A minibinder against a DUF3768 domain

A methionine sits between two leucines on an exposed strand of our target, the DUF3768 domain-containing protein from a Hyphomicrobiales bacterium. Around it lie an arginine, some loops and a helical surface. Every structure and binding outcome here is computed rather than measured.

Here is the target: MEQLNYKIAQLNDECRQSGGRIGRLMLTEGFKVTFPIVDIAEINELVATYNDFNEENDPHSEHDMGFFDYQNYKIIWRIDYYDIDLNYRSEDPSNSQITTRVLTIMLASNY

And here is the starting binder: MLLRFKLTPRVLRRVEEIERELRSRGLDVTVILYIMPDDDSVEVIFIYKTPEGYRAYTVRFYED

A model of the two together, with the target as the first chain:
């Protein structure tokens, strides 16, 4: 269990730190229309360097989501696991050869 | 938070070609991001850094 979660966290960190180059980077429409390009670029860098994982916000140690404040907004980022064709959820998130990670950035207020 | 199935190999190939073209013009593409504004399309934004700040090139692909 612990070793599997470590592998998933490692892959999630690699995806996030690459800015979604390992995987795909998505924005929600609500996020995209809220920020000018300079803020989008800066928020993406803040996501890439995010390291505020703890027992409260990451109880399974997967490193698959987080949130932080930017100006007057709360930003959420999340990694979802899909198959290579982006049709269905991945059968094994620890297997990068059959998994596409999708990093999505959104506003908390858009929920 | 719904991933829509519009990121086809054809779209992804076109994105790679566009990035190469932007880089050949000397543009430092730092971010490529995807938005699905509706059920029929995907919007791709290429963010690049210039001495004057960040700029973007935007393209929208429709379902085949």

That methionine is the target's Met26. The binder lays its first strand alongside it, making backbone hydrogen bonds to the flanking Leu25 and Leu27. Substitutions are always in the binder, and each candidate is built on the running best and compared with it.

We begin with Y34L. The binder's Tyr34 makes those backbone bonds and rests its ring on the target's Arg24 and Met26. The candidate scores below the starting design and has no reliable docked model. A short, branched leucine may cover that surface poorly.

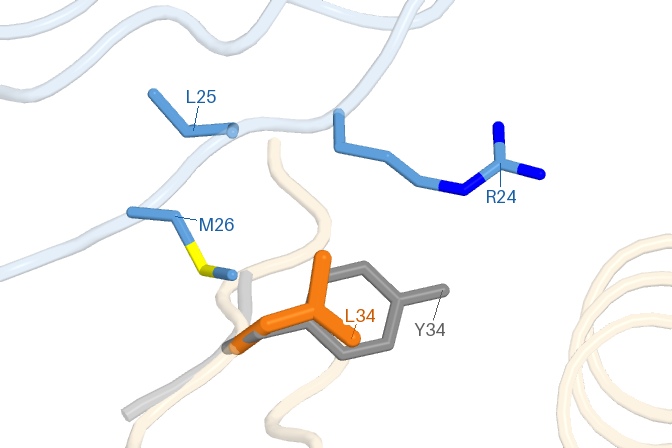
Y34L beside the target's Arg24, Leu25 and Met26, with the old side chain gray, the new one orange and target residues blue. The close-ups each come from a single predicted structure, whose polar contacts are dashed; some don't hold up in repeat predictions, and the text doesn't count them.

Next come L33Q, I35L and Y54L. In the first strand, Leu33 touches the target's Leu25 and Leu27, and Ile35 its Glu29 and Lys32; Tyr54, in the third, covers its Ile37, Val38 and Ala41. This one scores far below the start, with no trustworthy placement. A polar glutamine against two leucines is one suspect among three.

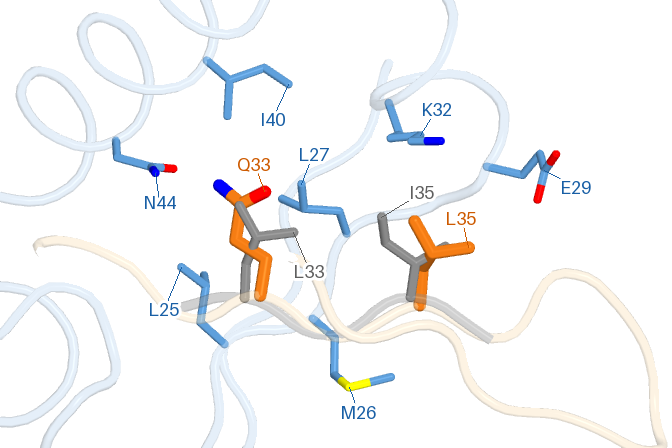
L33Q and I35L, with target residues including Leu25, Leu27, Glu29 and Lys32.

Y34K replaces the ring over the target's Arg24 and Met26 with lysine. It scores far below the start, and its docking is uncertain. A positive charge beside arginine is plausibly unwelcome.

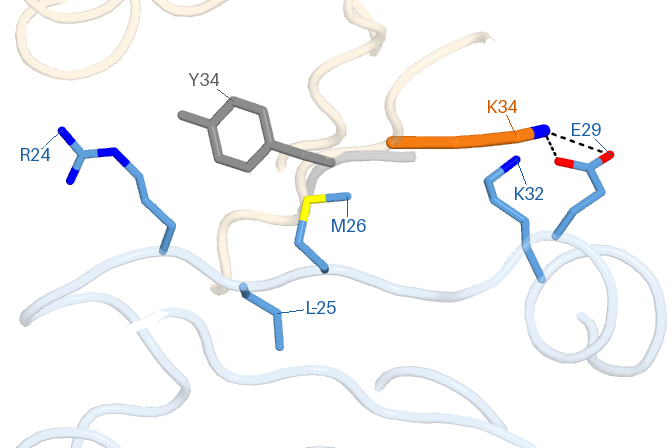
Y34K near the target's Arg24, Leu25 and Met26.

Now take V31M, in the first strand, where valine only grazes the target's Leu25 and Asn44. The candidate scores far above the start and becomes the running best. Methionine reaches the target's helical Ala41 and Asn44, and the binder's Tyr34 gains a hydrogen bond to Arg24, though some contacts elsewhere loosen. The longer, flexible chain probably fills space that valine leaves empty.

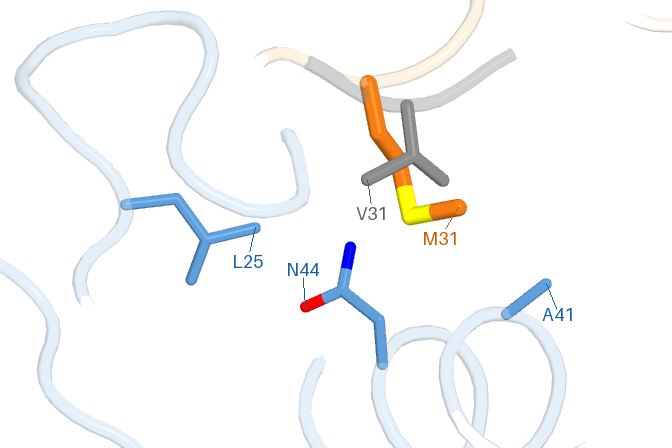
V31M with the target's Leu25, Ala41 and Asn44.

L12W enlarges a residue in the binder's helix that now just brushes the target's Arg24 and Leu86. It scores below the running best. Tryptophan packs against both, and the binder's opening loop gains contacts too, so the contacts do not explain the drop.

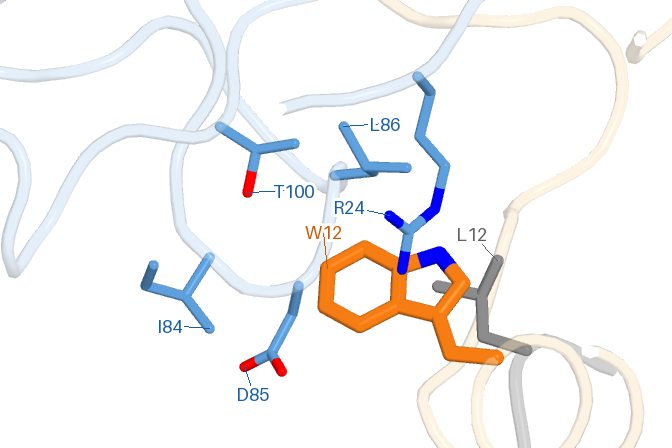
L12W among target residues including Arg24, Asp85 and Leu86.

Then we have R4Q, P9K and Y34K. Arg4, in the opening loop, leans on the target's Asn87; helical Pro9 has no lasting contact; Tyr34 holds Arg24 and Met26. Together they score far below the running best, without a dependable model of the complex. Y34K, already costly alone, could account for this.

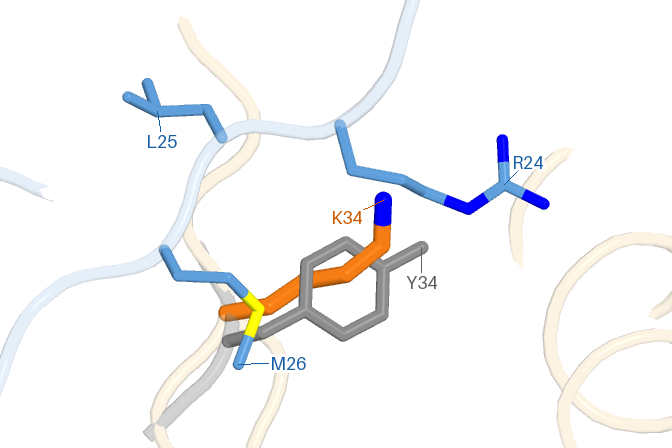
Y34K against the target's Arg24, Leu25 and Met26.

R4K, M31V and A56M alter the arginine on the target's Asn87, the methionine on its Ala41 and Asn44, and a third-strand alanine skimming its Ile37. The result scores far below the running best. Met56 packs on Ile37, but Lys4 loses contact, Val31 hardly reaches the target, and Tyr34's bond to Arg24 goes. Undoing V31M is the likeliest cause.

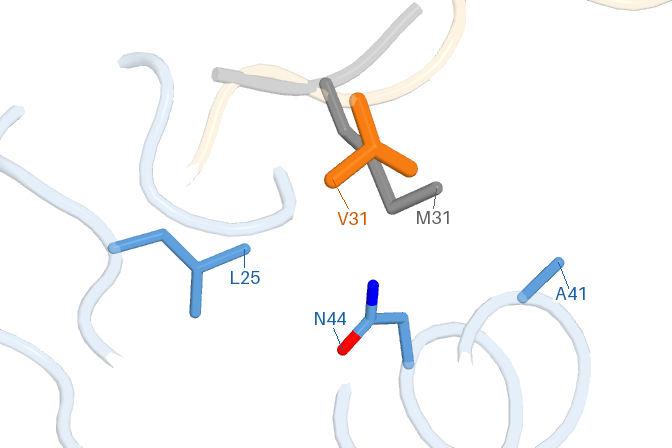
M31V with the target's Leu25, Ala41 and Asn44.

Consider M31F, L33R and E43D. Met31 meets the target's Ala41 and Asn44, Leu33 its two strand leucines, and second-strand Glu43 sits near the like charge of its Glu29. This candidate scores far below the running best and finds no convincing position. Burying arginine against leucines could be costly, as could a rigid ring at 31.

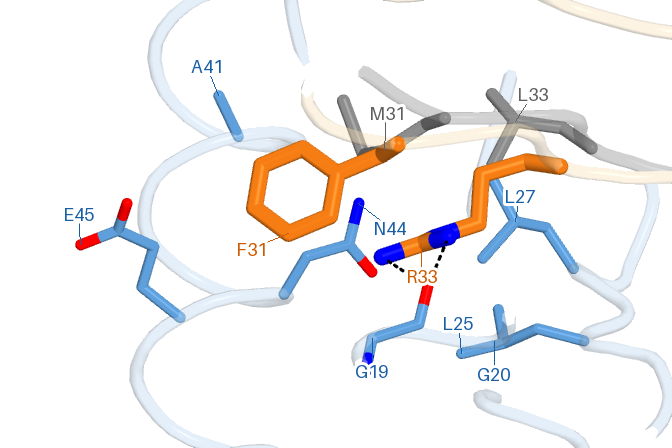
L33R and M31F, with target residues including Leu25, Leu27, Ala41 and Asn44.

Now come L2P, L3F and L33A. In the opening loop, Leu2 lies on the target's Met26, Tyr82 and Val102, while Leu3 grazes its Leu86; Leu33 rests on its Leu25 and Leu27. The trio scores above the running best and replaces it. Pro2 largely withdraws, Phe3 covers Tyr82, Leu86 and Val102, and Ala33 still touches both leucines. The ring may suit that hydrophobic patch, but no substitution can take sole credit.

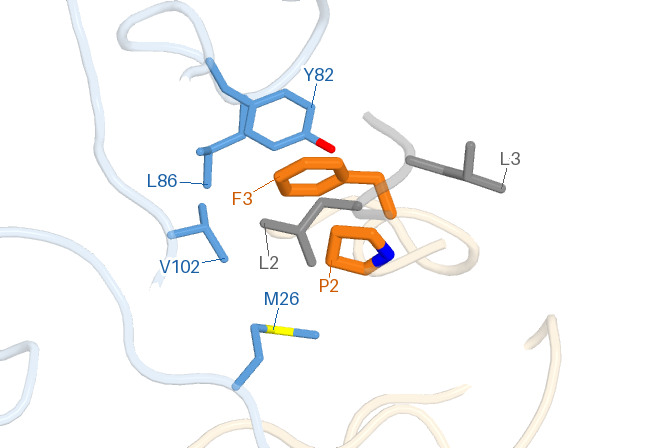
L3F and L2P by the target's Met26, Tyr82, Leu86 and Val102.

L7A, A33L and Y54F change a loop leucine on the target's Leu86, the alanine on its strand leucines, and the tyrosine on its Val38 and Ala41. The candidate scores level with the running best, which stays. The binder shifts: Ala7 loses contact, Leu33 keeps the leucines, Phe54 meets Ile37 and Ala41, and Phe3 trades Tyr82 and Leu86 for Thr28 and Met106. Gains and losses may cancel.

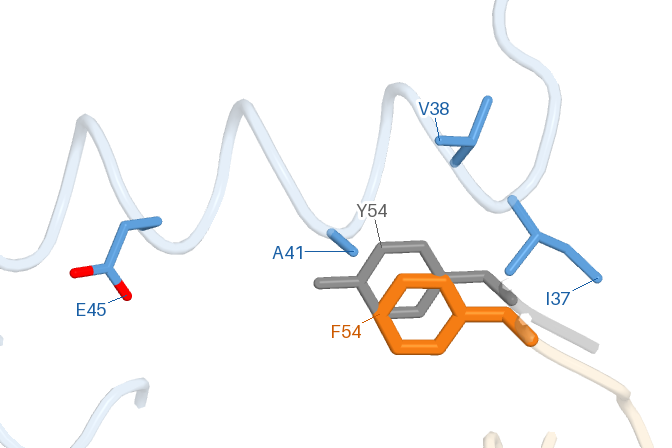
Y54F facing the target's Ile37, Val38, Ala41 and Glu45.

Next are L12G, I35R and A56R, where Leu12 touches the target's Arg24, Ile35 its Leu27, Glu29 and Lys32, and Ala56 its Ile37. They score far below the running best, and no placement is reliable. Glycine may weaken the binder's helix, while both arginines replace nonpolar packing with charge.

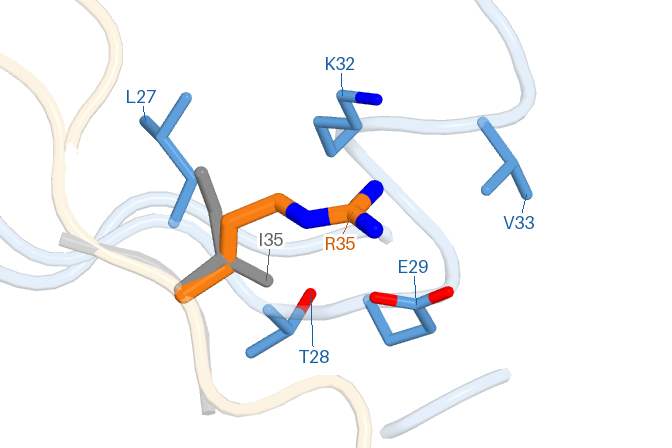
I35R, laid onto the earlier design's pose, near the target's Leu27, Glu29 and Lys32.

V11I, I32V and I35V each add or remove one carbon. Helical Val11 has no steady partner, Ile32 brushes the target's Leu25, and Ile35 sits on its Leu27, Glu29 and Lys32. This combination scores above the running best and is carried forward. Their own contacts hardly change, but the binder's Met31 returns to Ala41 from the strand leucines, and Tyr34 recovers its bond to Arg24, lost with the Phe3 trio. Perhaps the slimmer strand seats better.

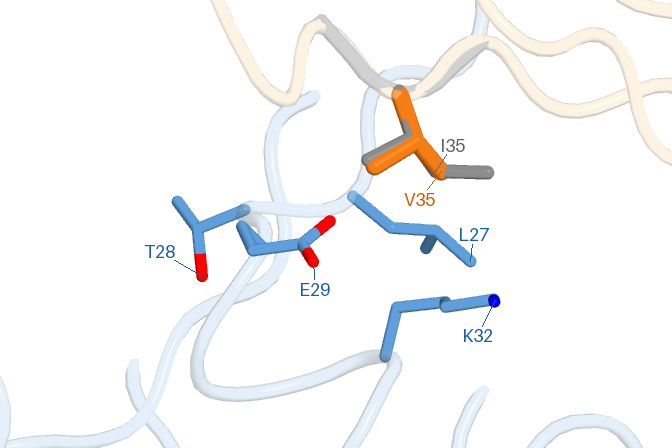
I35V with the target's Leu27, Thr28, Glu29 and Lys32.

Take K6L, E19I and V35D. The loop's Lys6 hydrogen-bonds to the target's Asn87 and Asp85 backbone, helical Glu19 forms a salt bridge with its Arg21, and Val35 packs on its Leu27, Glu29 and Lys32. The candidate scores far below the running best. Positions 6 and 19 let go, Phe3 loosens, and Asp35 exchanges packing for a salt bridge to Lys32. That bridge probably cannot repay putting a charge beside Leu27 and Glu29.

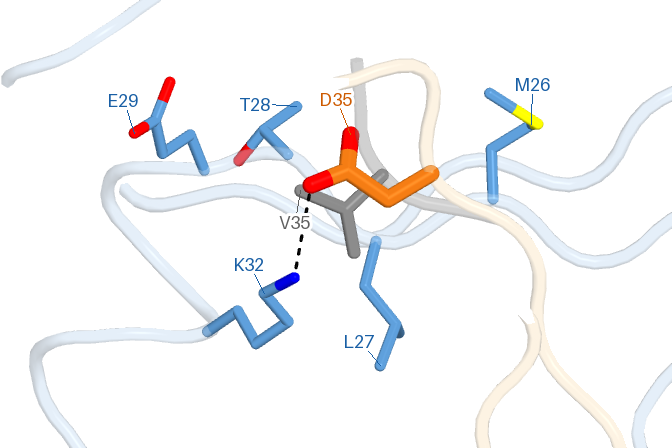
V35D near the target's Leu27, Glu29 and Lys32.

K6P, E19T and A33F change the same two polar residues, plus the alanine on the target's Leu25 and Leu27. This scores below the running best. The polar links vanish, and Phe33 reaches further, to Ile40 and Asn44, but the binder shifts and its Phe3 leaves Tyr82. The ring at 33 may be too bulky.

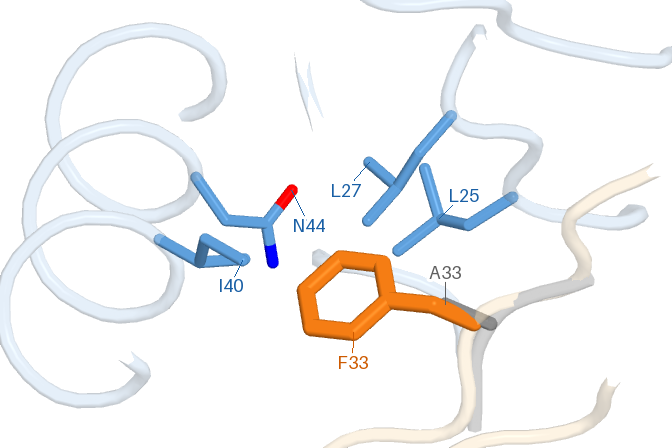
A33F among the target's Leu25, Leu27, Ile40 and Asn44.

E63K reverses a charge in the binder's tail, which has no steady target contact. It scores about even with the running best and is not kept. Lysine finds no partner either, presumably explaining the indifference.

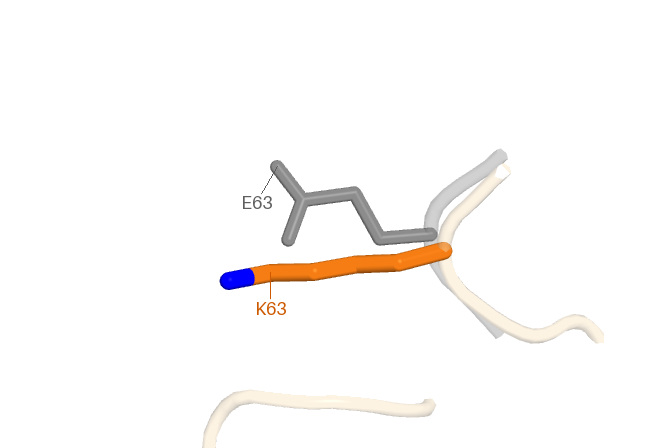
E63K, with no target residue close enough to draw.

With P2N, R23Q and R55K, we change a proline brushing the target's Asn87, a helical arginine near its Arg21, and a third-strand arginine skimming its Ile37. The candidate scores on a par with the running best, which stands. Gln23 removes the like-charge pairing, Asn2 grazes Tyr82 and Lys55 grazes Ile37. These positions seem peripheral.

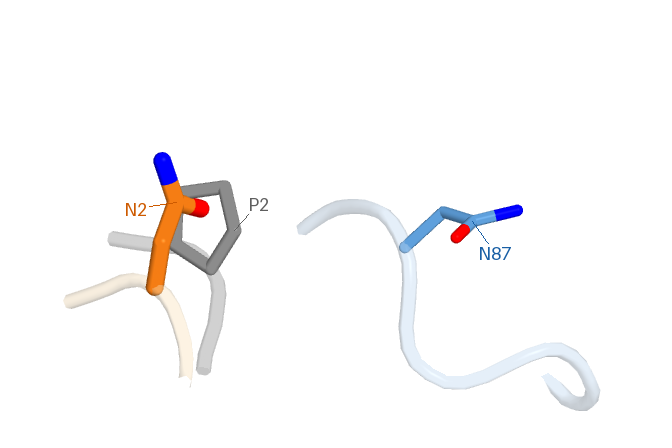
P2N beside the target's Asn87.

K6E, E19S and Y34M replace the lysine bonded to the target's Asp85 and Asn87, the glutamate paired with its Arg21, and the tyrosine on its Arg24 and Met26. The outcome scores much like the running best and is not adopted. Positions 6 and 19 disengage; Met34 loses Arg24 but keeps Met26 and the backbone bonds, and the binder's Val32 gains a backbone bond to Gly19. So those polar links look dispensable, pointing toward V35D and A33F in the earlier declines.

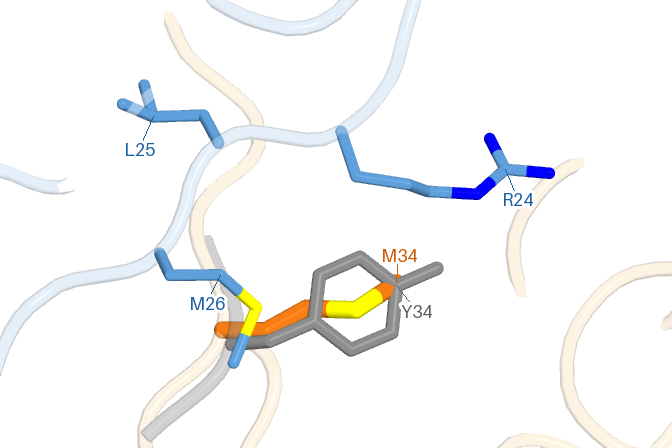
Y34M with the target's Arg24, Leu25 and Met26.

Then come L12K, M31R and E43K. Leu12 rests on the target's Arg24, Met31 on its Ile40, Ala41 and Asn44, and Glu43 pairs with its Lys32 near Glu29. They score far below the running best, with no credible docking. The lysines may repel Arg24 and Lys32, and arginine likely suits the hydrophobic space at 31 poorly.

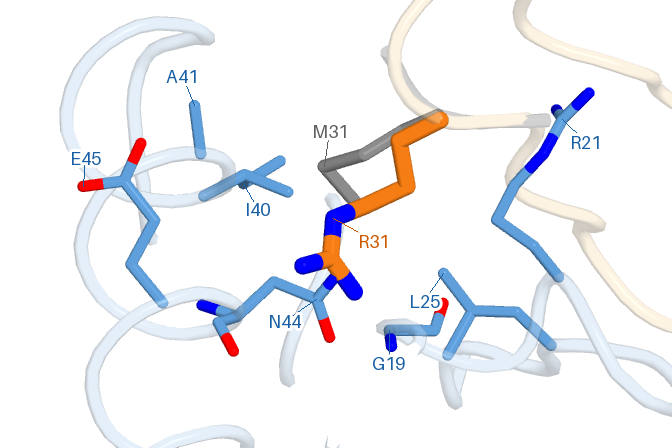
M31R, laid onto the earlier design's pose, with target residues including Ile40, Ala41 and Asn44.

The best design overall carries L2P, L3F, V11I, V31M, I32V, L33A and I35V. It scores far above the start, and its interface is confidently predicted.

Its sequence is: MPFRFKLTPRILRRVEEIERELRSRGLDVTMVAYVMPDDDSVEVIFIYKTPEGYRAYTVRFYED

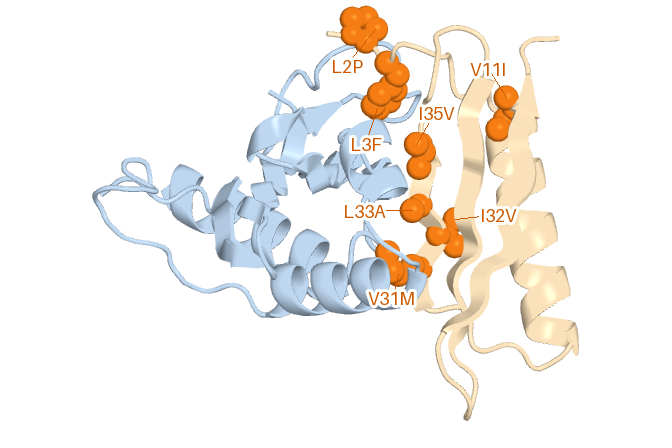
The final complex, target pale blue and binder pale orange, with side chains that differ from the start as orange spheres.

So what does this target want? The predictions favor a binder strand paired with the backbone of the target's Leu25 and Leu27. Along it, the clearest preference is methionine at binder position 31, reaching the target's Ile40, Ala41 and Asn44. Position 33 suits alanine or leucine, and 35 suits valine or isoleucine. Position 34 should cover the target's Met26 with tyrosine, or possibly methionine, rather than leucine.

Around that strand, the favored design sets Phe3 on the target's Tyr82, Leu86 and Val102, Leu12 on its Arg24, and Ile47 and Tyr54 on the helical face from Ile37 to Ala41, though most of these choices are not tested alone. The predictions argue against charges at 31, 33, 34 and 35, with lysine at 34 the isolated case, and against bulky rings at 12 and probably 33. Outlying polar links seem to matter less to predicted binding than a well-fitted, largely nonpolar strand.